The surface that the binder covered on this DUF302 domain-containing protein ran across several strands, the loops beside them and neighbouring helices, mixing nonpolar side chains with exposed backbone and charged groups. The binder was a helical miniprotein of 69 residues. All structures and outcomes described here were computed, and none was confirmed by experiment.

Target sequence: MDFTLEATVAEPYEQTLARVRAGLADAGFGVLTEIDLSATLRAKLGVETPPQVILGACRPQLAHRAVQADPRVAALLPCNVVVRSAGESATAVTVMDPDVLTSLSDRPGLSEVVADARTRLTGLLADLTEAEAGHAPRS

Starting binder: GAYEQVDALAEFLRENGVDEATIDRVYSDLEFLIELAEEDFSEEEVEEVIGMFVPIVARTELILFALQQ

Backbone model:
């Protein structure tokens, strides 16, 4: 069972991260939490890893309705968006697939919230890969 | 209201030693979330959803602060 939505973007990490932040805002999500995982691992364990951040994204309207439909959903929020360097010119973006919530709960009203979130997040991921293709001059 | 909760969170983080730059970022992020919620929600609904968000933020920032010690 696949529990994530993914895109690999042919851009460096920092450029992709900036576009993810802008894309989340455009999709109506704010960032609730942010964990710089690579910095944390370095500080805690002395381990060097490629740049990686976990953004906890929420759209308040959808988050509120999901918890109203099933209060247990609060344990699964926020929706994590992971941005990870995959090389000097490649970045992986991974988002929890909101359909995981409907696989765990059958409460009325949850499926509509999940579908809305999923549409917004798949649109964001699609925009990341399309915009890079149309933006870079070849030379 | 919602902004009073964000103010209280900022003071709580400050009292626990979190740096001002982090507190400013948290405040700005929550302000944006309030603005998003206000597009569709009553004042009471905004207060409810921000009330759900505040503990998540407090826990995350205190854990991150502790790891820097």
């Amino acid at each position: 069972m696949d529990f994530t939505l993914e895109a690999t973007v042919a851009e460096p990490y920092e450029q992709t991260l900036a576009r993810v932040r802008a894309g989340l805002a455009d999709a109506g999500f704010g960032v609730l939490t942010e964990i710089d995982l690579s910095a944390t691992l370095r500080a805690k364990l002395g381990v060097e890893t490629p740049p990686q951040v976990i953004l906890g994204a929420c759209r308040p309207q959808l988050a509120h309705r999901a918890v109203q439909a099933d209060p247990r959903v609060a344990a699964l929020l926020p929706c994590n968006v992971v941005v990870r360097s995959a090389g000097e010119s490649a970045t992986a973006v991974t988002v929890m697939d909101p359909d995981v919530l409907t696989s765990l709960s059958d409460r009325p009203g949850l499926s509509e919230v999940v579908a809305d979130a999923r549409t917004r997040l798949t649109g964001l991921l699609a925009d990341l890969t399309e915009a890079e293709a149309g933006h870079a001059p070849r030379s | 209201g919602a902004y009073e909760q964000v103010d209280a969170l900022a003071e709580f983080l400050r009292e626990n030693g979190v740096d001002e730059a982090t507190i400013d970022r948290v405040y700005s992020d929550l302000e944006f979330l309030i603005e998003l919620a206000e597009e569709d929600f009553s004042e009471e609904e905004v207060e409810e959803v921000i009330g759900m968000f505040v503990p998540i933020v407090a826990r995350t920032e205190l854990i991150l602060f502790a790891l820097q010690q």

Each design was made by changing the incumbent, the best binder up to that point, and was then compared with it.

The first design changed the binder's Asp40 to Ser and Leu64 to Ser. Asp40, in helix 2, had formed a salt bridge with the target's Arg59 and a hydrogen bond with Gln61, while Leu64, in helix 3, had rested on the target's Ile35. The predicted interaction lost a great deal of strength, and the variant could not be placed reliably. Removing a charge pair and a nonpolar contact together may have been too much, though neither change could be blamed alone.

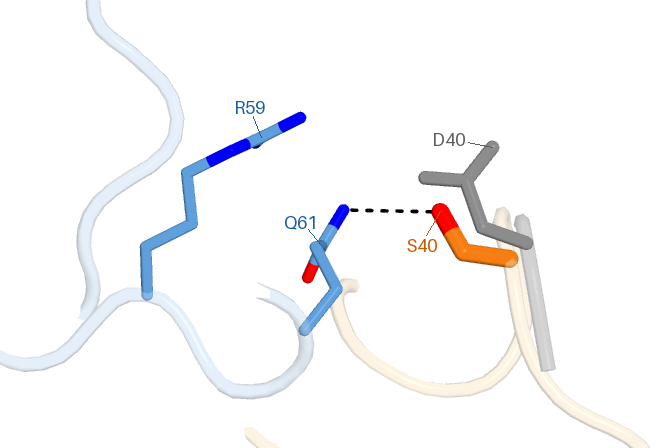
Asp40 to Ser beside the target's Arg59 and Gln61, with the old side chain gray, the new one orange and target residues blue. Here and below, any dashes link polar atoms that lie close in one sampled model; a bond that most other predictions lack is treated as absent in the text.

The next design changed Asp29 to Asn in helix 2, where the aspartate had only grazed the target's Val31. This change was expected to raise affinity. Asn29 packed against Val31 and hydrogen-bonded to its backbone, probably helped by an amide that can donate a hydrogen bond, as a carboxylate cannot. This design became the incumbent.

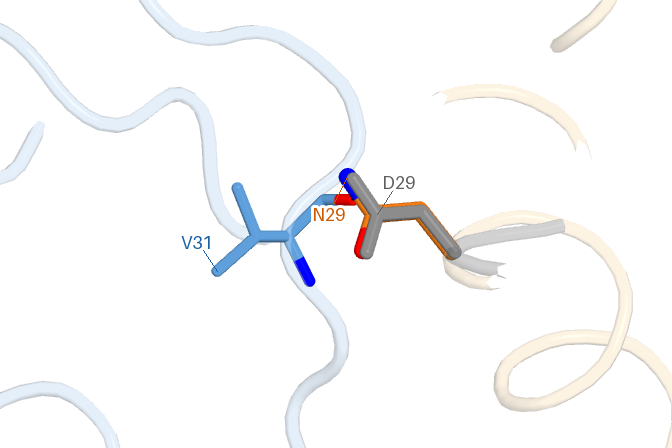
Asp29 to Asn, shown with the target's Val31.

Asn29 to Ser and Asp40 to Glu then altered the binder's links to the target's Val31 and to Arg59 and Gln61, respectively. The pair yielded a binder predicted to grip far less firmly than the incumbent. No dependable pose emerged. Serine may have been too short or glutamate too long, but their effects could not be separated.

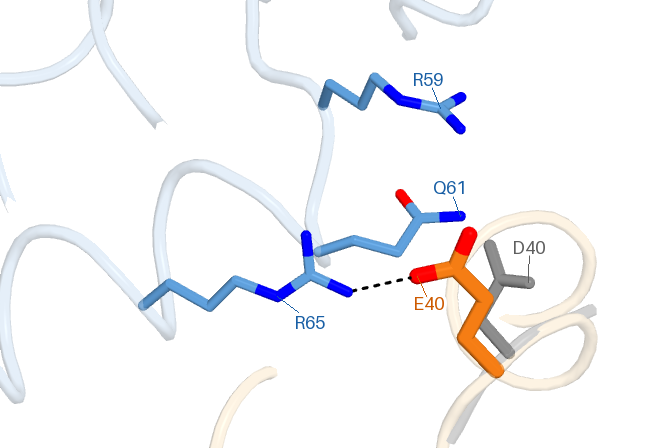
Asp40 to Glu near the target's Arg59, Gln61 and Arg65.

Phe32 to Glu replaced a helix 2 ring that had lain on the target's Ala25 and Gly30. What this did, in the model, was reduce binding. Glu32 made no lasting contact, and the binder's Asn29 stopped packing on Val31. Such small target residues leave a flat patch, which probably suited a broad ring better than a flexible, charged side chain.

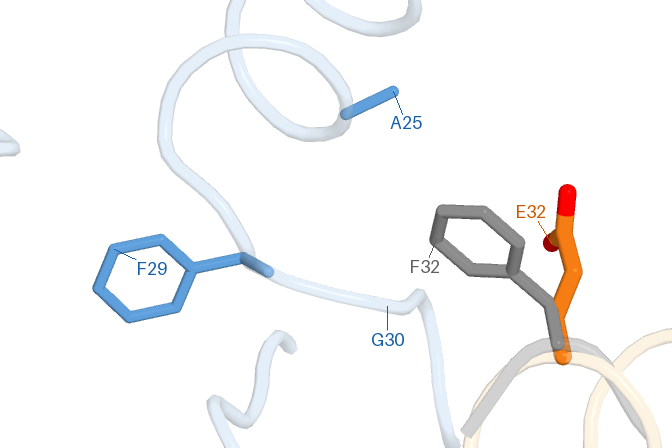
Phe32 to Glu, with the target's Ala25, Phe29 and Gly30.

Phe32 to Pro exchanged the same ring over Ala25 and Gly30 for a compact, cyclic residue. Here the prediction was that the variant bound worse. Pro32 also failed to engage the target, and the binder's Asn29 lost its hydrogen bond. Proline can distort a helix, but the simplest inference from both replacements was that the ring's packing mattered. Phe32 stayed.

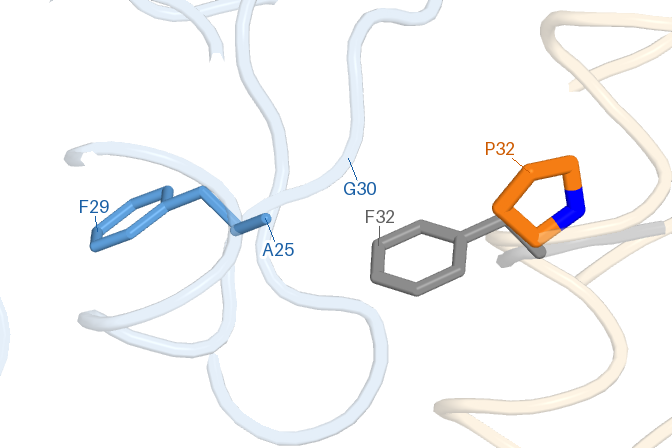
Phe32 to Pro, with the target's Ala25, Phe29 and Gly30.

Leu33 to Asn put a polar side chain where helix 2 had touched the target's Gly30, Leu32 and Pro60. The variant's computed affinity rose above the incumbent's. Asn33 gave up Leu32, kept the other contacts and hydrogen-bonded to the backbone of Val31, while the binder's Asn29 lost that bond. The binder's Ile56 also traded the target's Leu32 for Pro78. Position 33 may have been the better place from which to satisfy this backbone, and Asn33 was carried forward.

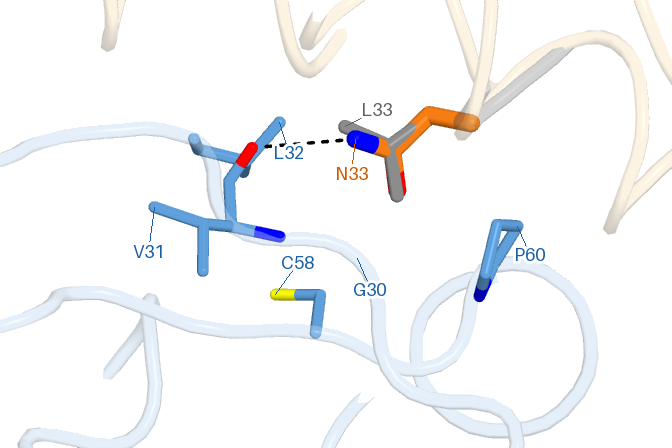
Leu33 to Asn among the target's Gly30, Val31, Leu32, Cys58 and Pro60.

Val49 to Leu enlarged a helix 3 residue that had sat against the target's Pro60 and His64. The modelled interaction became much weaker. Leu49 touched only His64. Although the binder's Arg25 reached the target's Glu34, its Asp40 lost the salt bridge, Glu48 lost a hydrogen bond to His64, and Met52 left Ala63. Such scattered losses suggested that the longer side chain had unseated its neighbours.

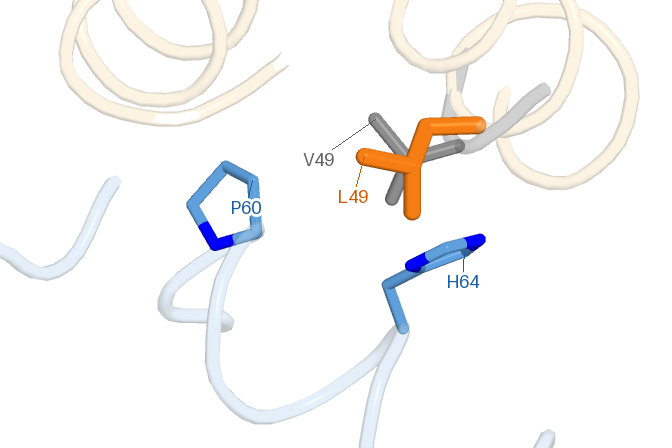
Val49 to Leu beside the target's Pro60 and His64.

Asn33 to Phe replaced the amide that had bonded to the target's Val31 and packed on Gly30 and Pro60. This change was expected to lower affinity. Phe33 packed on Leu32, Cys58 and Pro60, the backbone bond returned to the binder's Asn29, and several helix 3 contacts shifted. With both leucine and phenylalanine trailing asparagine, hydrogen bonding seemed more useful here than nonpolar bulk.

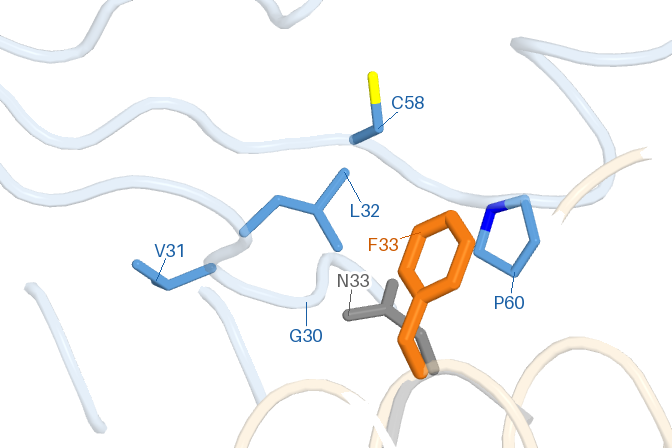
Asn33 to Phe among the target's Gly30, Val31, Leu32, Cys58 and Pro60.

Leu36 to Ile was then combined with Asp40 to Ser. Leu36, in helix 2, had covered the target's Gly28, Phe29 and Pro60, with a backbone hydrogen bond to Gln61, and Asp40 had engaged Arg59 and Gln61. The resulting binder was predicted to hold on less firmly. Ile36 no longer reached Gly28, and Ser40 kept a hydrogen bond to Gln61 but could form no salt bridge. Either loss might have contributed.

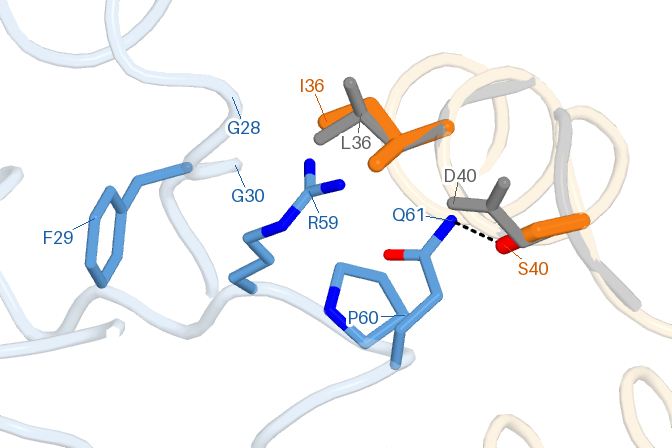
Leu36 to Ile and Asp40 to Ser, with the target's Gly28, Phe29, Gly30, Arg59, Pro60 and Gln61.

Another design changed Phe41 to Leu and Leu67 to Glu. Phe41, in the loop between helices 2 and 3, had leaned on the target's Gln61 and His64, and Leu67, near the end of helix 3, had packed and hydrogen-bonded with its Lys44. The computed effect was to boost binding. Leu41 preserved the ring's contacts, and Glu67 formed a salt bridge with Lys44, although the binder's Met52 left Ala63 and its Ile56 left Pro78. The charge pair was a plausible reason, but neither change was tested alone. Both entered the incumbent.

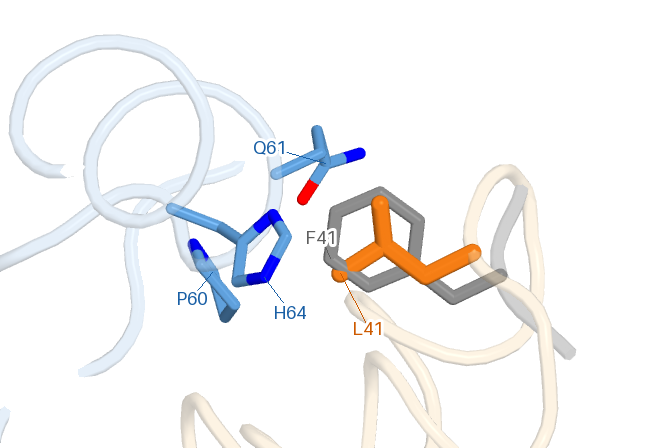
Phe41 to Leu near the target's Pro60, Gln61 and His64.

Leu41 to Gly removed the loop side chain resting on the target's Gln61 and His64. By prediction, this variant bound worse. Gly41 had no steady partner, the binder's Glu67 lost its salt bridge, and its Met52 swapped the target's Leu77 for Ala63. The loop apparently needed a side chain long enough to reach across.

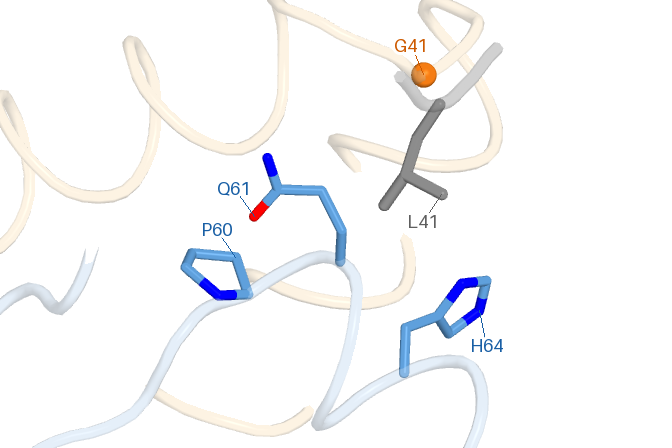
Leu41 to Gly near the target's Pro60, Gln61 and His64.

Leu36 to Ser shortened the residue covering the target's Gly28, Phe29 and Pro60. Predicted affinity sank far below the incumbent's. Ser36 kept Pro60 and hydrogen-bonded to Gln61, but it left Gly28 and Phe29, and the binder's Asn33 lost its bond to Val31. The polar contacts probably could not replace leucine's nonpolar coverage.

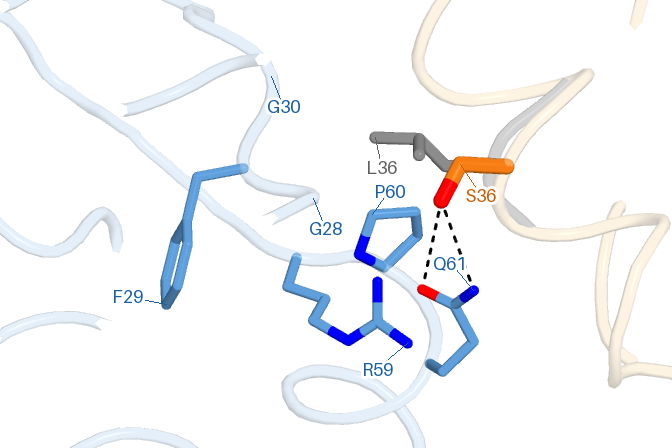
Leu36 to Ser, with the target's Gly28, Phe29, Gly30, Arg59, Pro60 and Gln61.

Leu41 to Ala put a methyl group where leucine had met the target's Gln61 and His64. The computed interaction lost much of its strength. Like glycine, alanine made no lasting contact, again suggesting too short a reach. The contacts did not explain why it fared worse than glycine.

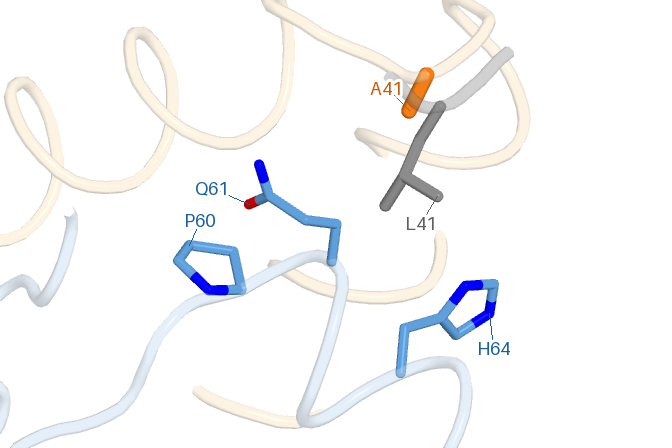
Leu41 to Ala near the target's Pro60, Gln61 and His64.

Val57 to Tyr and Thr60 to His brought rings to helix 3 positions that had touched the target's Leu32 and Thr33, respectively. Together they were expected to lower affinity sharply. The binder's placement became uncertain. Crowding against the target's strand was a possible cause, with neither ring singled out.

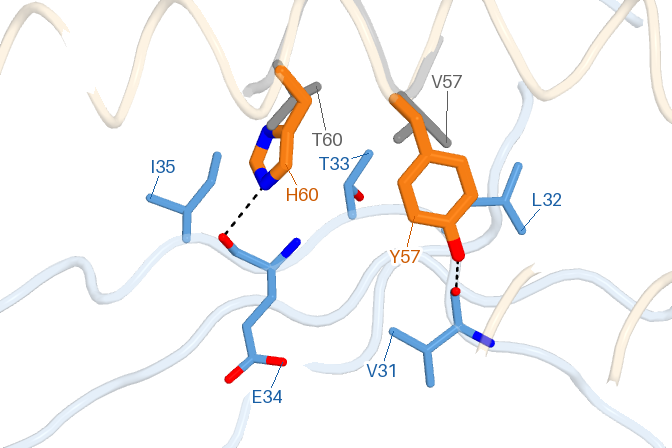
Val57 to Tyr and Thr60 to His along the target's Val31, Leu32, Thr33, Glu34 and Ile35.

Phe12 to Leu was paired with Asn29 to Tyr. Phe12, in helix 1, had made no steady contact, and Asn29 by then only packed on the target's Val31. This yielded a binder predicted to grip more firmly. Tyr29 kept that packing and hydrogen-bonded to the target's Arg21 and Glu34, while Leu12 remained off the interface. Tyrosine's reach and hydroxyl offered the likelier explanation, though an indirect effect of Leu12 could not be excluded. Both changes were kept.

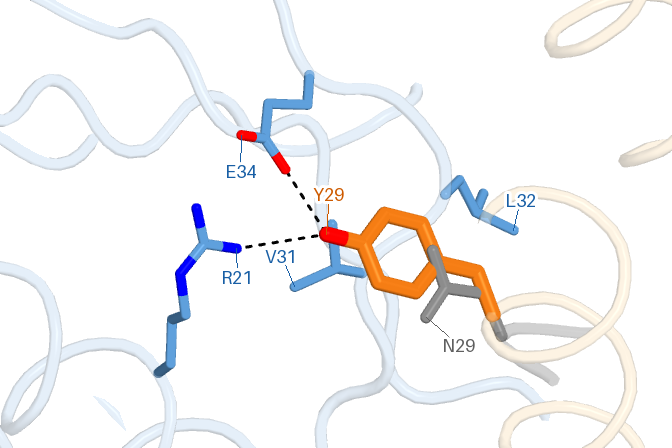
Asn29 to Tyr, with the target's Arg21, Val31, Leu32 and Glu34.

Glu39 to Leu and Glu67 to Val removed acidic residues from the binder. Glu39, in helix 2, had brushed the target's Gln61, and Glu67 had packed on Lys44, by then without a salt bridge. The modelled effect was a steep drop in binding. No trustworthy pose remained, and the modest contacts of these glutamates did not explain so large a loss.

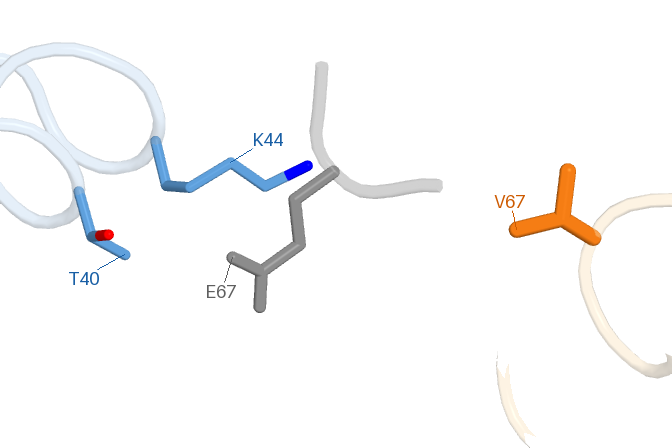
Glu67 to Val near the target's Thr40 and Lys44, with the variant superimposed on the earlier design's pose.

The best design overall therefore carried Leu12, Tyr29, Asn33, Leu41 and Glu67. It had a confidently modelled interface and was predicted to bind far better than the starting binder.

Final binder: GAYEQVDALAELLRENGVDEATIDRVYSYLEFNIELAEEDLSEEEVEEVIGMFVPIVARTELILFAEQQ

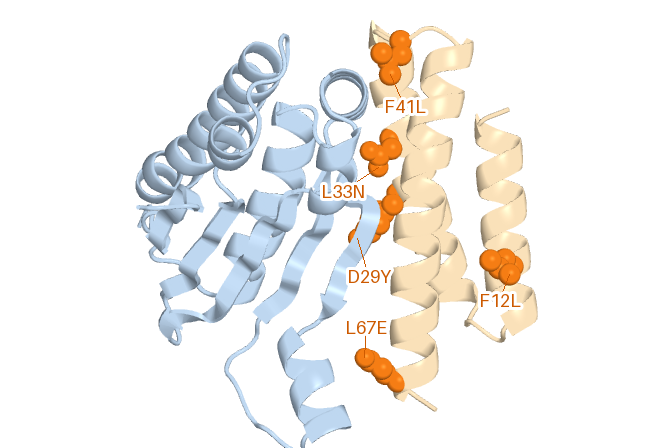
The whole final complex, with the target pale blue, the binder pale orange and side chains that differ from the start as orange spheres.

Against this target, the predictions favored nonpolar side chains of well-matched size: the binder's Phe32 over the target's Ala25 and Gly30, Leu36 across Gly28, Phe29 and Pro60, Val49 against Pro60 and His64, and a leucine-sized residue at 41 against Gln61 and His64. The binder's Met52 and Phe53 added packing but were never varied. Among polar contacts, the predictions favored the binder's Asn33 at the backbone of the target's Val31. With less certainty, because these were changed only in pairs, they favored Tyr29 reaching the target's Arg21 and Glu34, Asp40 facing Arg59, and Glu67 beside Lys44. They argued against losing the binder's ring at 32, shrinking 36 or 41 to a small residue, placing nonpolar bulk at 33, lengthening 49, and adding rings at 57 and 60 together.